Side-chain swaps in a minibinder for an FKBP-type isomerase

The target is the FKBP-type peptidyl-prolyl cis-trans isomerase from Arcobacter arenosus.

Target sequence: MAIENNQMVAINYELKIGGEVIDSNMGKDALEFAFGAGQLIPGLESRIQDMKEGDSREISVPCQEAYGEYNEEAKQMVPKEQFGDLELQVGMPLQAQGQDGNPIQVTVAAINDADVEIDFNHPLAGKDLNFSITVQTIK

Starting binder: QEYELRYIVVEVENKDGTERIIAVPVNVPVSIIKQNKPKFFFSEKYRKEYERQKRLFKRFLEEKEKQQ

Predicted structure:
């Protein structure tokens, strides 16, 4: 039977990009989420829907069904002085938050004499994701 | 292209060891916001940072209101 919307699903995962492990909760407490609630990327959720408790699967998600394609124009120059004494580094992750309460992760793409280039792309934009998934429970 | 005002909110240490909040305004393209709809981060570290950033932003708004 397929996983239904609003069921609580618990998974363990390992995420690889280009053969490199980026993140994993293997051997740790499982990640619990409400299926069909937009909590996972769509390409992963659709590819686990027919899994059962105890199943394991290797899943490849194209970027269009994950964090999207990289947008070369989604960058902004910000005066360095606005960061005060904060030590900035290229590649440094930051969060841009608005009234919706959902931060967007952004990245320092370049540091110049007077300004800083902020990249608004999700750090995984343009990347195909390779997951190892184990479904622990379905409630 | 439509933009939404957001803030990069960071906590920095003063010379006396106390902390202050810096809010950096940025204009984020709405198209990026729509693409970043999934709420879950595939990392416990990122989820904890996400919650920390939400609390930090709430403090920023509260401090801004007290100054008015």
């Amino acid at each position: 039977m397929a996983i239904e919307n609003n069921q609580m699903v618990a998974i363990n995962y390992e995420l690889k990009i280009g053969g490199e492990v980026i993140d994993s909760n293997m051997g740790k407490d499982a990640l619990e989420f409400a299926f069909g609630a937009g909590q996972l990327i769509p390409g992963l959720e659709s590819r686990i829907q027919d899994m059962k408790e105890g199943d394991s699967r290797e899943i490849s998600v194209p970027c269009q069904e994950a964090y999207g394609e990289y947008n070369e124009e989604a960058k902004q120059m910000v005066p360095k002085e606005q960061f005060g004494d904060l030590e900035l580094q290229v590649g440094m992750p930051l969060q841009a938050q608005g009234q919706d309460g959902n931060p967007i992760q952004v990245t320092v793409a370049a540091i110049n004499d007077a300004d800083v280039e902020i990249d608004f792309n999700h750090p995984l934009a343009g990347k195909d994701l390779n997951f190892s998934i184990t479904v622990q429970t379905i409630k | 292209q439509e933009y939404e005002l957001r803030y990069i909110v960071v906590e920095v240490e003063n010379k006396d060891g106390t902390e202050r909040i810096i809010a950096v305004p940025v204009n984020v393209p709405v198209s990026i916001i729509k693409q970043n709809k999934p709420k879950f981060f595939f990392s416990e570290k990122y989820r904890k940072e996400y919650e920390r950033q939400k609390r930090l932003f709430k403090r920023f708004l509260e401090e801004k209101e007290k100054q008015q």

Nothing here was measured: every structure and outcome comes from computational prediction.

1. Problem: What does Pro25Leu/Lys39Tyr/Phe57His do to the starting binder?

Solution: Computed binding hardly moves, so the start remains the working design. Tyr39 lies against target residues 38 to 42 and Tyr67, where lysine made only glancing contact. His57 adds hydrogen bonds to the target's Gln97 and Gly98, while position 25 stays peripheral. These extra contacts bring no net gain.

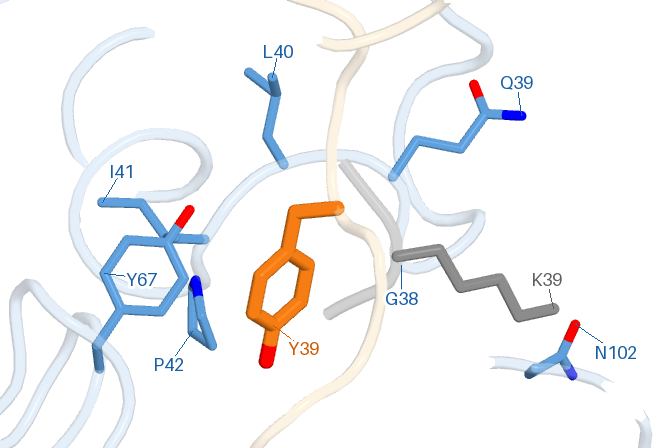
Lys39Tyr near target Gln39, Leu40 and Tyr67, with the old side chain gray, the new one orange and target residues blue. The close-ups each come from a single predicted structure, whose polar contacts are dashed; the description keeps to bonds found in a majority of the models.

2. Problem: How does the binder respond to Val12Thr/Val28Ile?

Solution: It is predicted to bind about as well, and the swaps are dropped. Ile28 rests on the target's Ile104 and Phe120 just as valine did, while Thr12 loosens the contact with target Leu86.

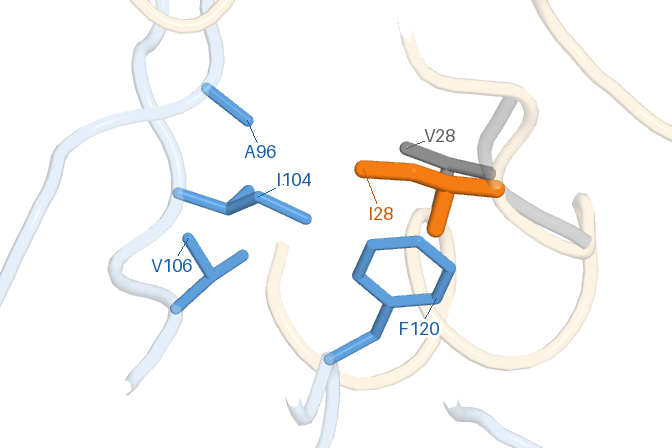
Val28Ile with target Ala96, Ile104, Val106 and Phe120.

3. Problem: What follows from Ile8His/Ile33Ser?

Solution: The pair is predicted to destabilize the complex and is discarded. Ile8, on the binder's first strand, sat against target Leu94, Ala96 and Val106. Histidine gains a hydrogen bond to the target's Gln95 backbone but leaves Ala96 and Val106, probably a poor trade on a greasy patch. Position 33 makes little contact either way.

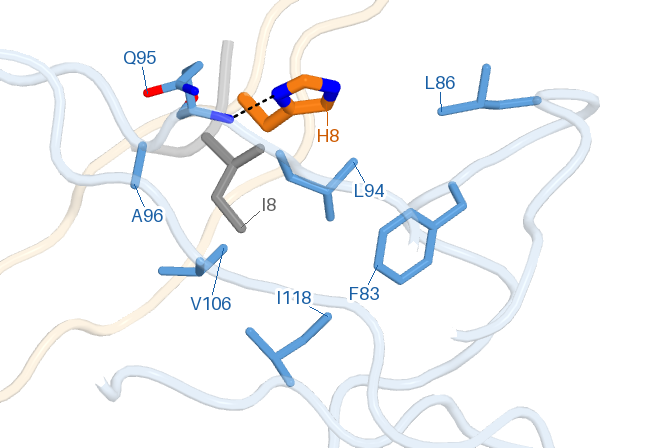
Ile8His with target Leu94, Gln95, Ala96 and Val106.

4. Problem: Where does Asn36Tyr/Phe57Tyr take the design?

Solution: Computed binding goes up, and this becomes the working design. Tyr36, on the first helix, keeps asparagine's contacts with target Ile104 and His122 and also hydrogen-bonds to the Gln105 backbone. Tyr57 covers target Gln97 and Gly98 as phenylalanine did. That points toward position 36, though neither swap is tested alone.

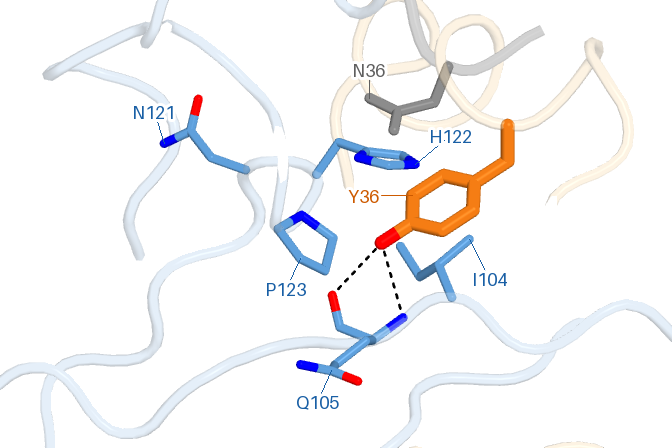
Asn36Tyr with target Ile104, Gln105 and His122.

5. Problem: What is the effect of Phe40Ile/Glu49Met?

Solution: Predicted binding is essentially level, so the working design stands. In the binder's loop, Ile40 settles against target Leu31, Phe33 and Gln39, whereas phenylalanine only brushed Tyr67. Position 49 remains marginal, and binder Gln53 loses its hydrogen bond to target Gln97, perhaps offsetting the new packing.

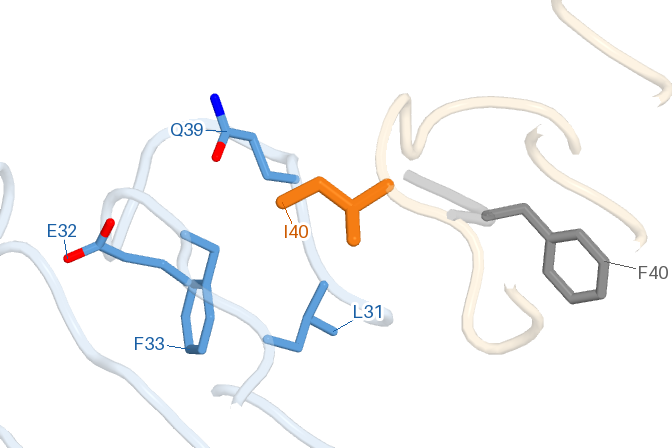
Phe40Ile with target Leu31, Phe33 and Gln39, the old binder overlaid on the new pose.

6. Problem: How does Val24Gln/Lys39Thr fare?

Solution: This design is predicted to bind worse and is set aside. On the second strand, Gln24 keeps valine's contacts with target Gln82 and Phe83, adding Val78 and a hydrogen bond to Gln82. Thr39 gives up lysine's contact with target Gln39, and binder Ile8 leaves target Val106. Those losses may outweigh the gains.

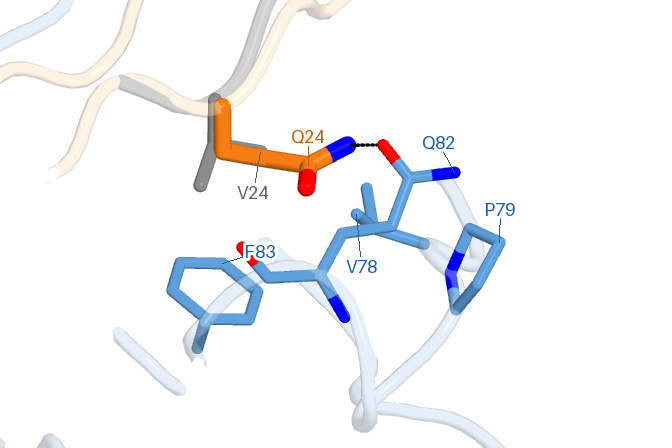
Val24Gln with target Val78, Gln82 and Phe83.

7. Problem: What happens with Lys54Leu/Tyr57Met in the second helix?

Solution: Computed binding goes down, and neither swap is kept. Leu54 lacks lysine's contact with target Pro103, and Met57 reaches target Gln97 but no longer Gly98. A flat ring may cover this stretch better than a flexible chain does.

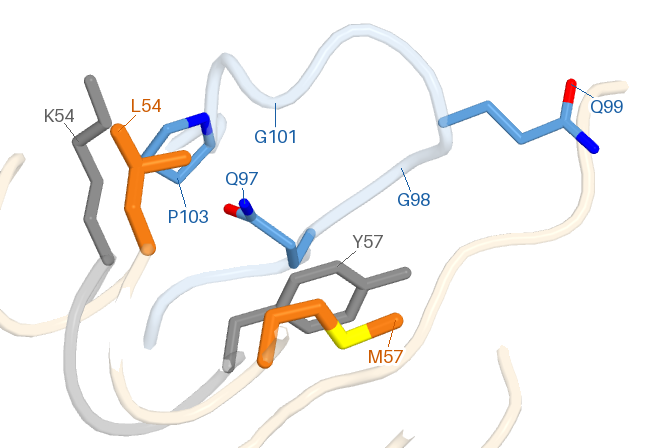
Lys54Leu/Tyr57Met with target Gln97, Gly98, Gly101 and Pro103.

8. Problem: What comes of Pro38Glu/Tyr50Asn?

Solution: The complex is predicted to be about as stable, leaving the working design unchanged. Binder position 38 only skims the target before and after. Asn50 still meets target Pro103 but loses tyrosine's hydrogen bond and packing with Asn102, which therefore seem dispensable here.

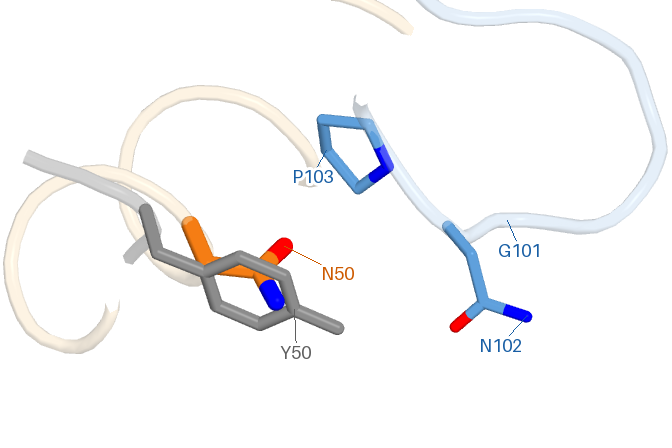
Tyr50Asn with target Gly101, Asn102 and Pro103.

9. Problem: What does Arg6Tyr/Asn27Tyr/Phe40Ile do?

Solution: The trio is predicted to stabilize the complex and is carried forward. Tyr6 retains arginine's packing on target residues 96 to 98 and Ile104, without its hydrogen bonds or its salt bridge to Asp100. Tyr27 preserves a backbone hydrogen bond to target Gln76. Ile40, replacing a barely engaged phenylalanine, contacts target Leu31, Phe33 and Leu40 and pairs backbones with Gln39. Since design 5 also had Ile40 and gained nothing, it cannot take the credit alone.

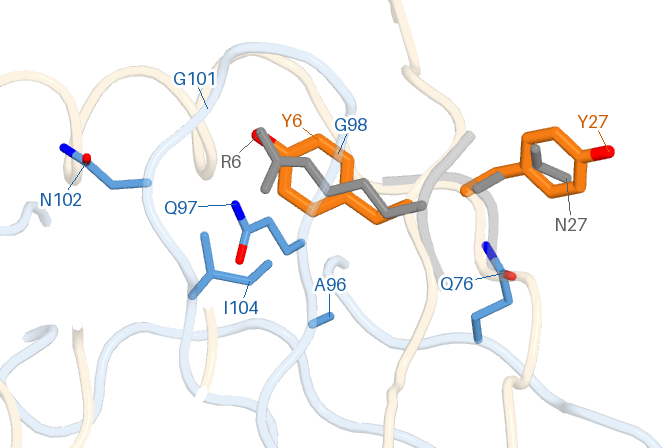
Arg6Tyr/Asn27Tyr with target Gln76, Ala96, Gln97, Gly98 and Ile104.

10. Problem: How does the complex take Val24Pro/Tyr46Thr?

Solution: Computed binding drops sharply, and the pair is rejected. Pro24 loses target Phe83, while Thr46 gives up tyrosine's packing and hydrogen bond with target Pro103. The binder shifts, breaking its Arg20 salt bridge to target Asp85. Proline has no backbone NH and may also disturb the strand.

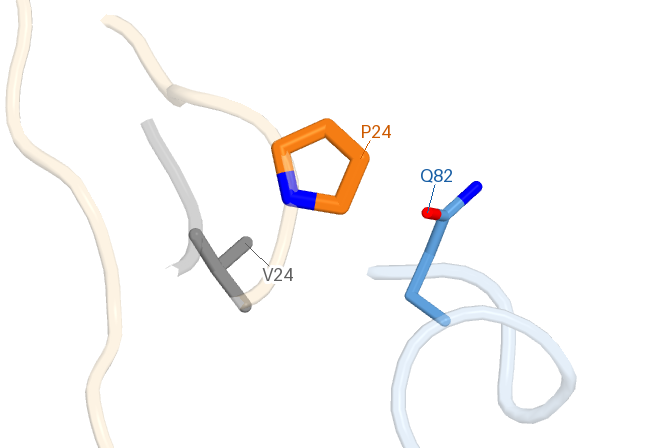
Val24Pro with target Gln82, the old binder overlaid on the new pose.

11. Problem: What results from Tyr36Leu/Arg47Glu?

Solution: The design is predicted to bind far worse and goes no further. Leu36 keeps target Ile104 but loses His122 and the hydrogen bonds to Asn102 and Gln105. Glu47 ends arginine's salt bridge with target Asp23, and the like charges may repel. Either swap could be responsible.

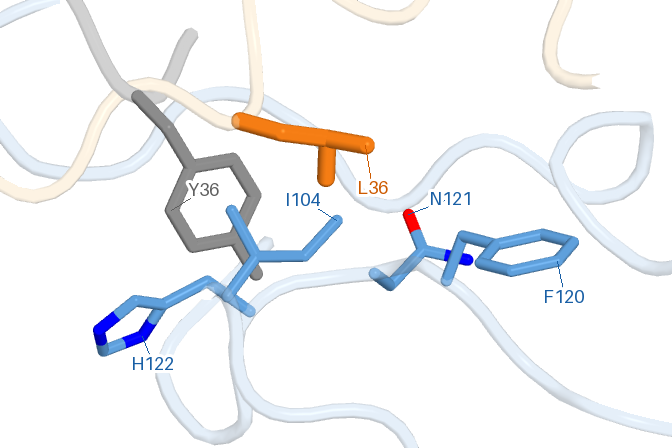
Tyr36Leu with target Ile104, Phe120 and His122, the old binder overlaid on the new pose.

12. Problem: What about Val9Met/Tyr27Trp/Phe42Tyr?

Solution: Together they are predicted to destabilize the complex, so none is kept. Met9 and Trp27 maintain backbone hydrogen bonds to target Gln95 and Gln76, respectively. The binder's Phe42 nestled among target Tyr13, Leu40, Leu44 and Phe131, whereas Tyr42 merely grazes Asp23. That largely nonpolar pocket may have no place for a hydroxyl.

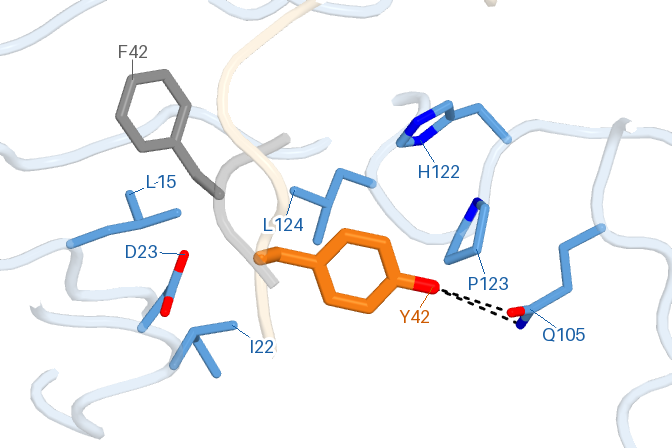
Phe42Tyr with target Leu15, Ile22, Asp23 and His122.

13. Problem: How does Ile8Leu/Phe42Tyr compare?

Solution: Computed binding falls, and the working design stays. Leu8 exchanges target Val106 for Ala96 while retaining Phe83, Leu94 and Ile118. Tyr42 again leaves the pocket, this time without any stable contact, making it the likelier cause.

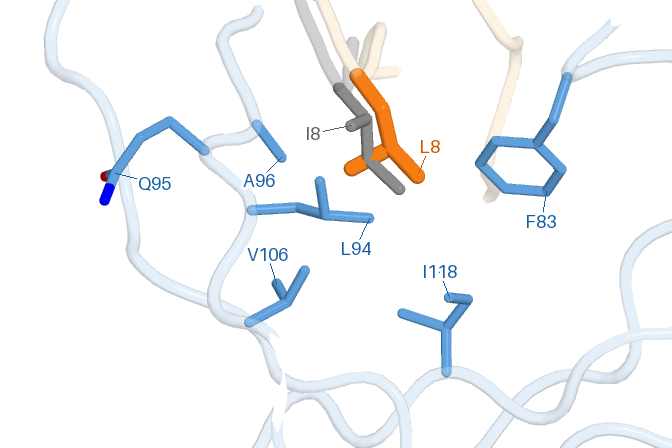
Ile8Leu with target Phe83, Leu94, Ala96, Val106 and Ile118.

14. Problem: What do the strand swaps Tyr6Ile/Ile8Thr/Val24Leu bring?

Solution: They are predicted to destabilize the complex severely and are abandoned. The smaller, more polar Thr8 loses target Phe83, Val106 and Ile118, a plausible source of the drop. Ile6 trades target Ile104 for Phe120, and Leu24 keeps valine's partners.

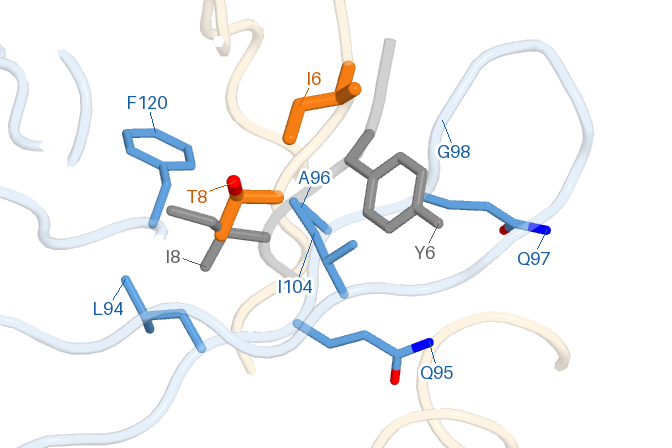
Tyr6Ile/Ile8Thr with target residues 94 to 98, Ile104 and Phe120.

15. Problem: Where does Phe42Val/Lys54Gln lead?

Solution: The binder is predicted to bind worse, so both swaps are left behind. Val42 hardly reaches the target and seems too short for phenylalanine's pocket. Gln54 gains hydrogen bonds to target Gln97 and Gly101 but, like Leu54 earlier, loses Pro103.

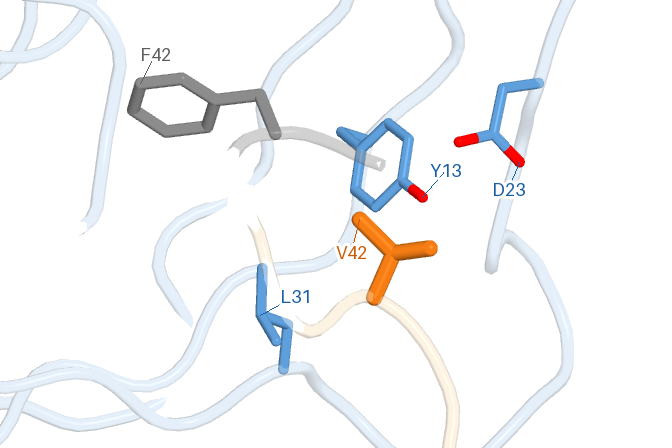
Phe42Val with target Tyr13, Asp23 and Leu31, the old binder overlaid on the new pose.

16. Problem: What do the loop swaps Pro38Gly/Phe41Ser do?

Solution: Computed binding goes up, and both are adopted. Neither new residue makes much contact: proline's packing on target Leu40 and Ile41 disappears, as does phenylalanine's on Asn102. Nearby, binder Lys39 hydrogen-bonds to the target's Gly38 backbone, and binder Glu44 gains a hydrogen bond to target Asp23 and a salt bridge to Lys28, although binder Arg47 loses its salt bridge. A more flexible loop may let these neighbors settle better.

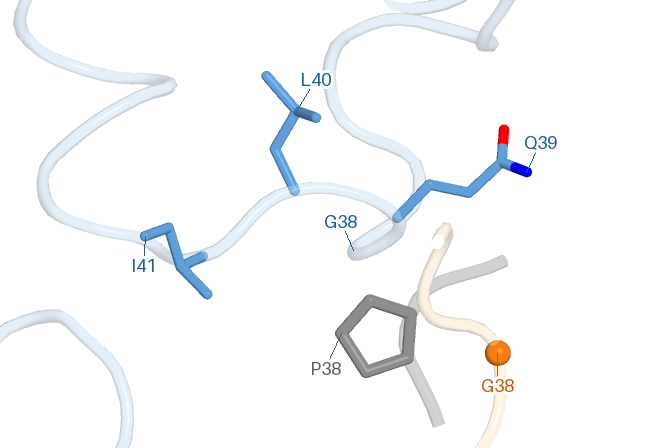
Pro38Gly with target Gly38, Gln39, Leu40 and Ile41.

Design 16 is the best overall. It carries Arg6Tyr/Asn27Tyr/Asn36Tyr/Pro38Gly/Phe40Ile/Phe41Ser/Phe57Tyr and is predicted to bind far better than the start, with a confidently modelled interface.

Final binder: QEYELYYIVVEVENKDGTERIIAVPVYVPVSIIKQYKGKISFSEKYRKEYERQKRLYKRFLEEKEKQQ

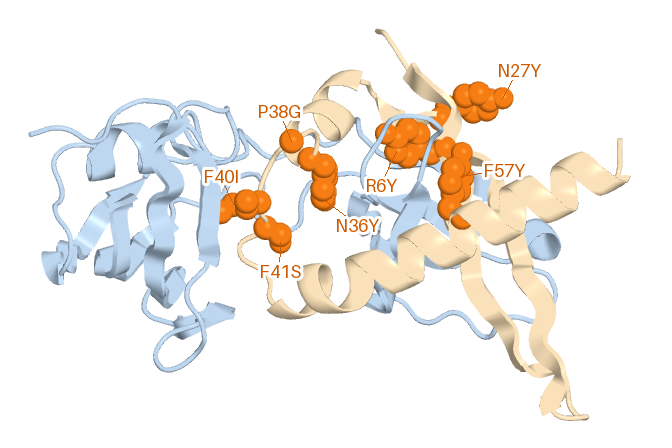
The final complex, with the target pale blue, the binder pale orange and side chains that differ from the start as orange spheres.

So what does this target want? Because swaps always came in groups, each preference is an inference. The predictions favor nonpolar anchors: isoleucine at binder position 8 against target Phe83, Leu94, Val106 and Ile118, and phenylalanine at 42 in the Tyr13 and Phe131 pocket. Binder Val24 covers target Phe83, Ile40 meets target Leu31 and Phe33, and valine or isoleucine at 28 suits target Ile104 and Phe120.

They also favor binder rings along target residues 96 to 105, with tyrosine at 6, 36, 46 and 57, alongside Lys54 on target Pro103. Small residues suit binder loop positions 38 and 41. The predictions argue against polar side chains at binder position 8, tyrosine or valine at 42, proline at 24 and an acid at 47, and against giving up nonpolar packing just to gain a hydrogen bond.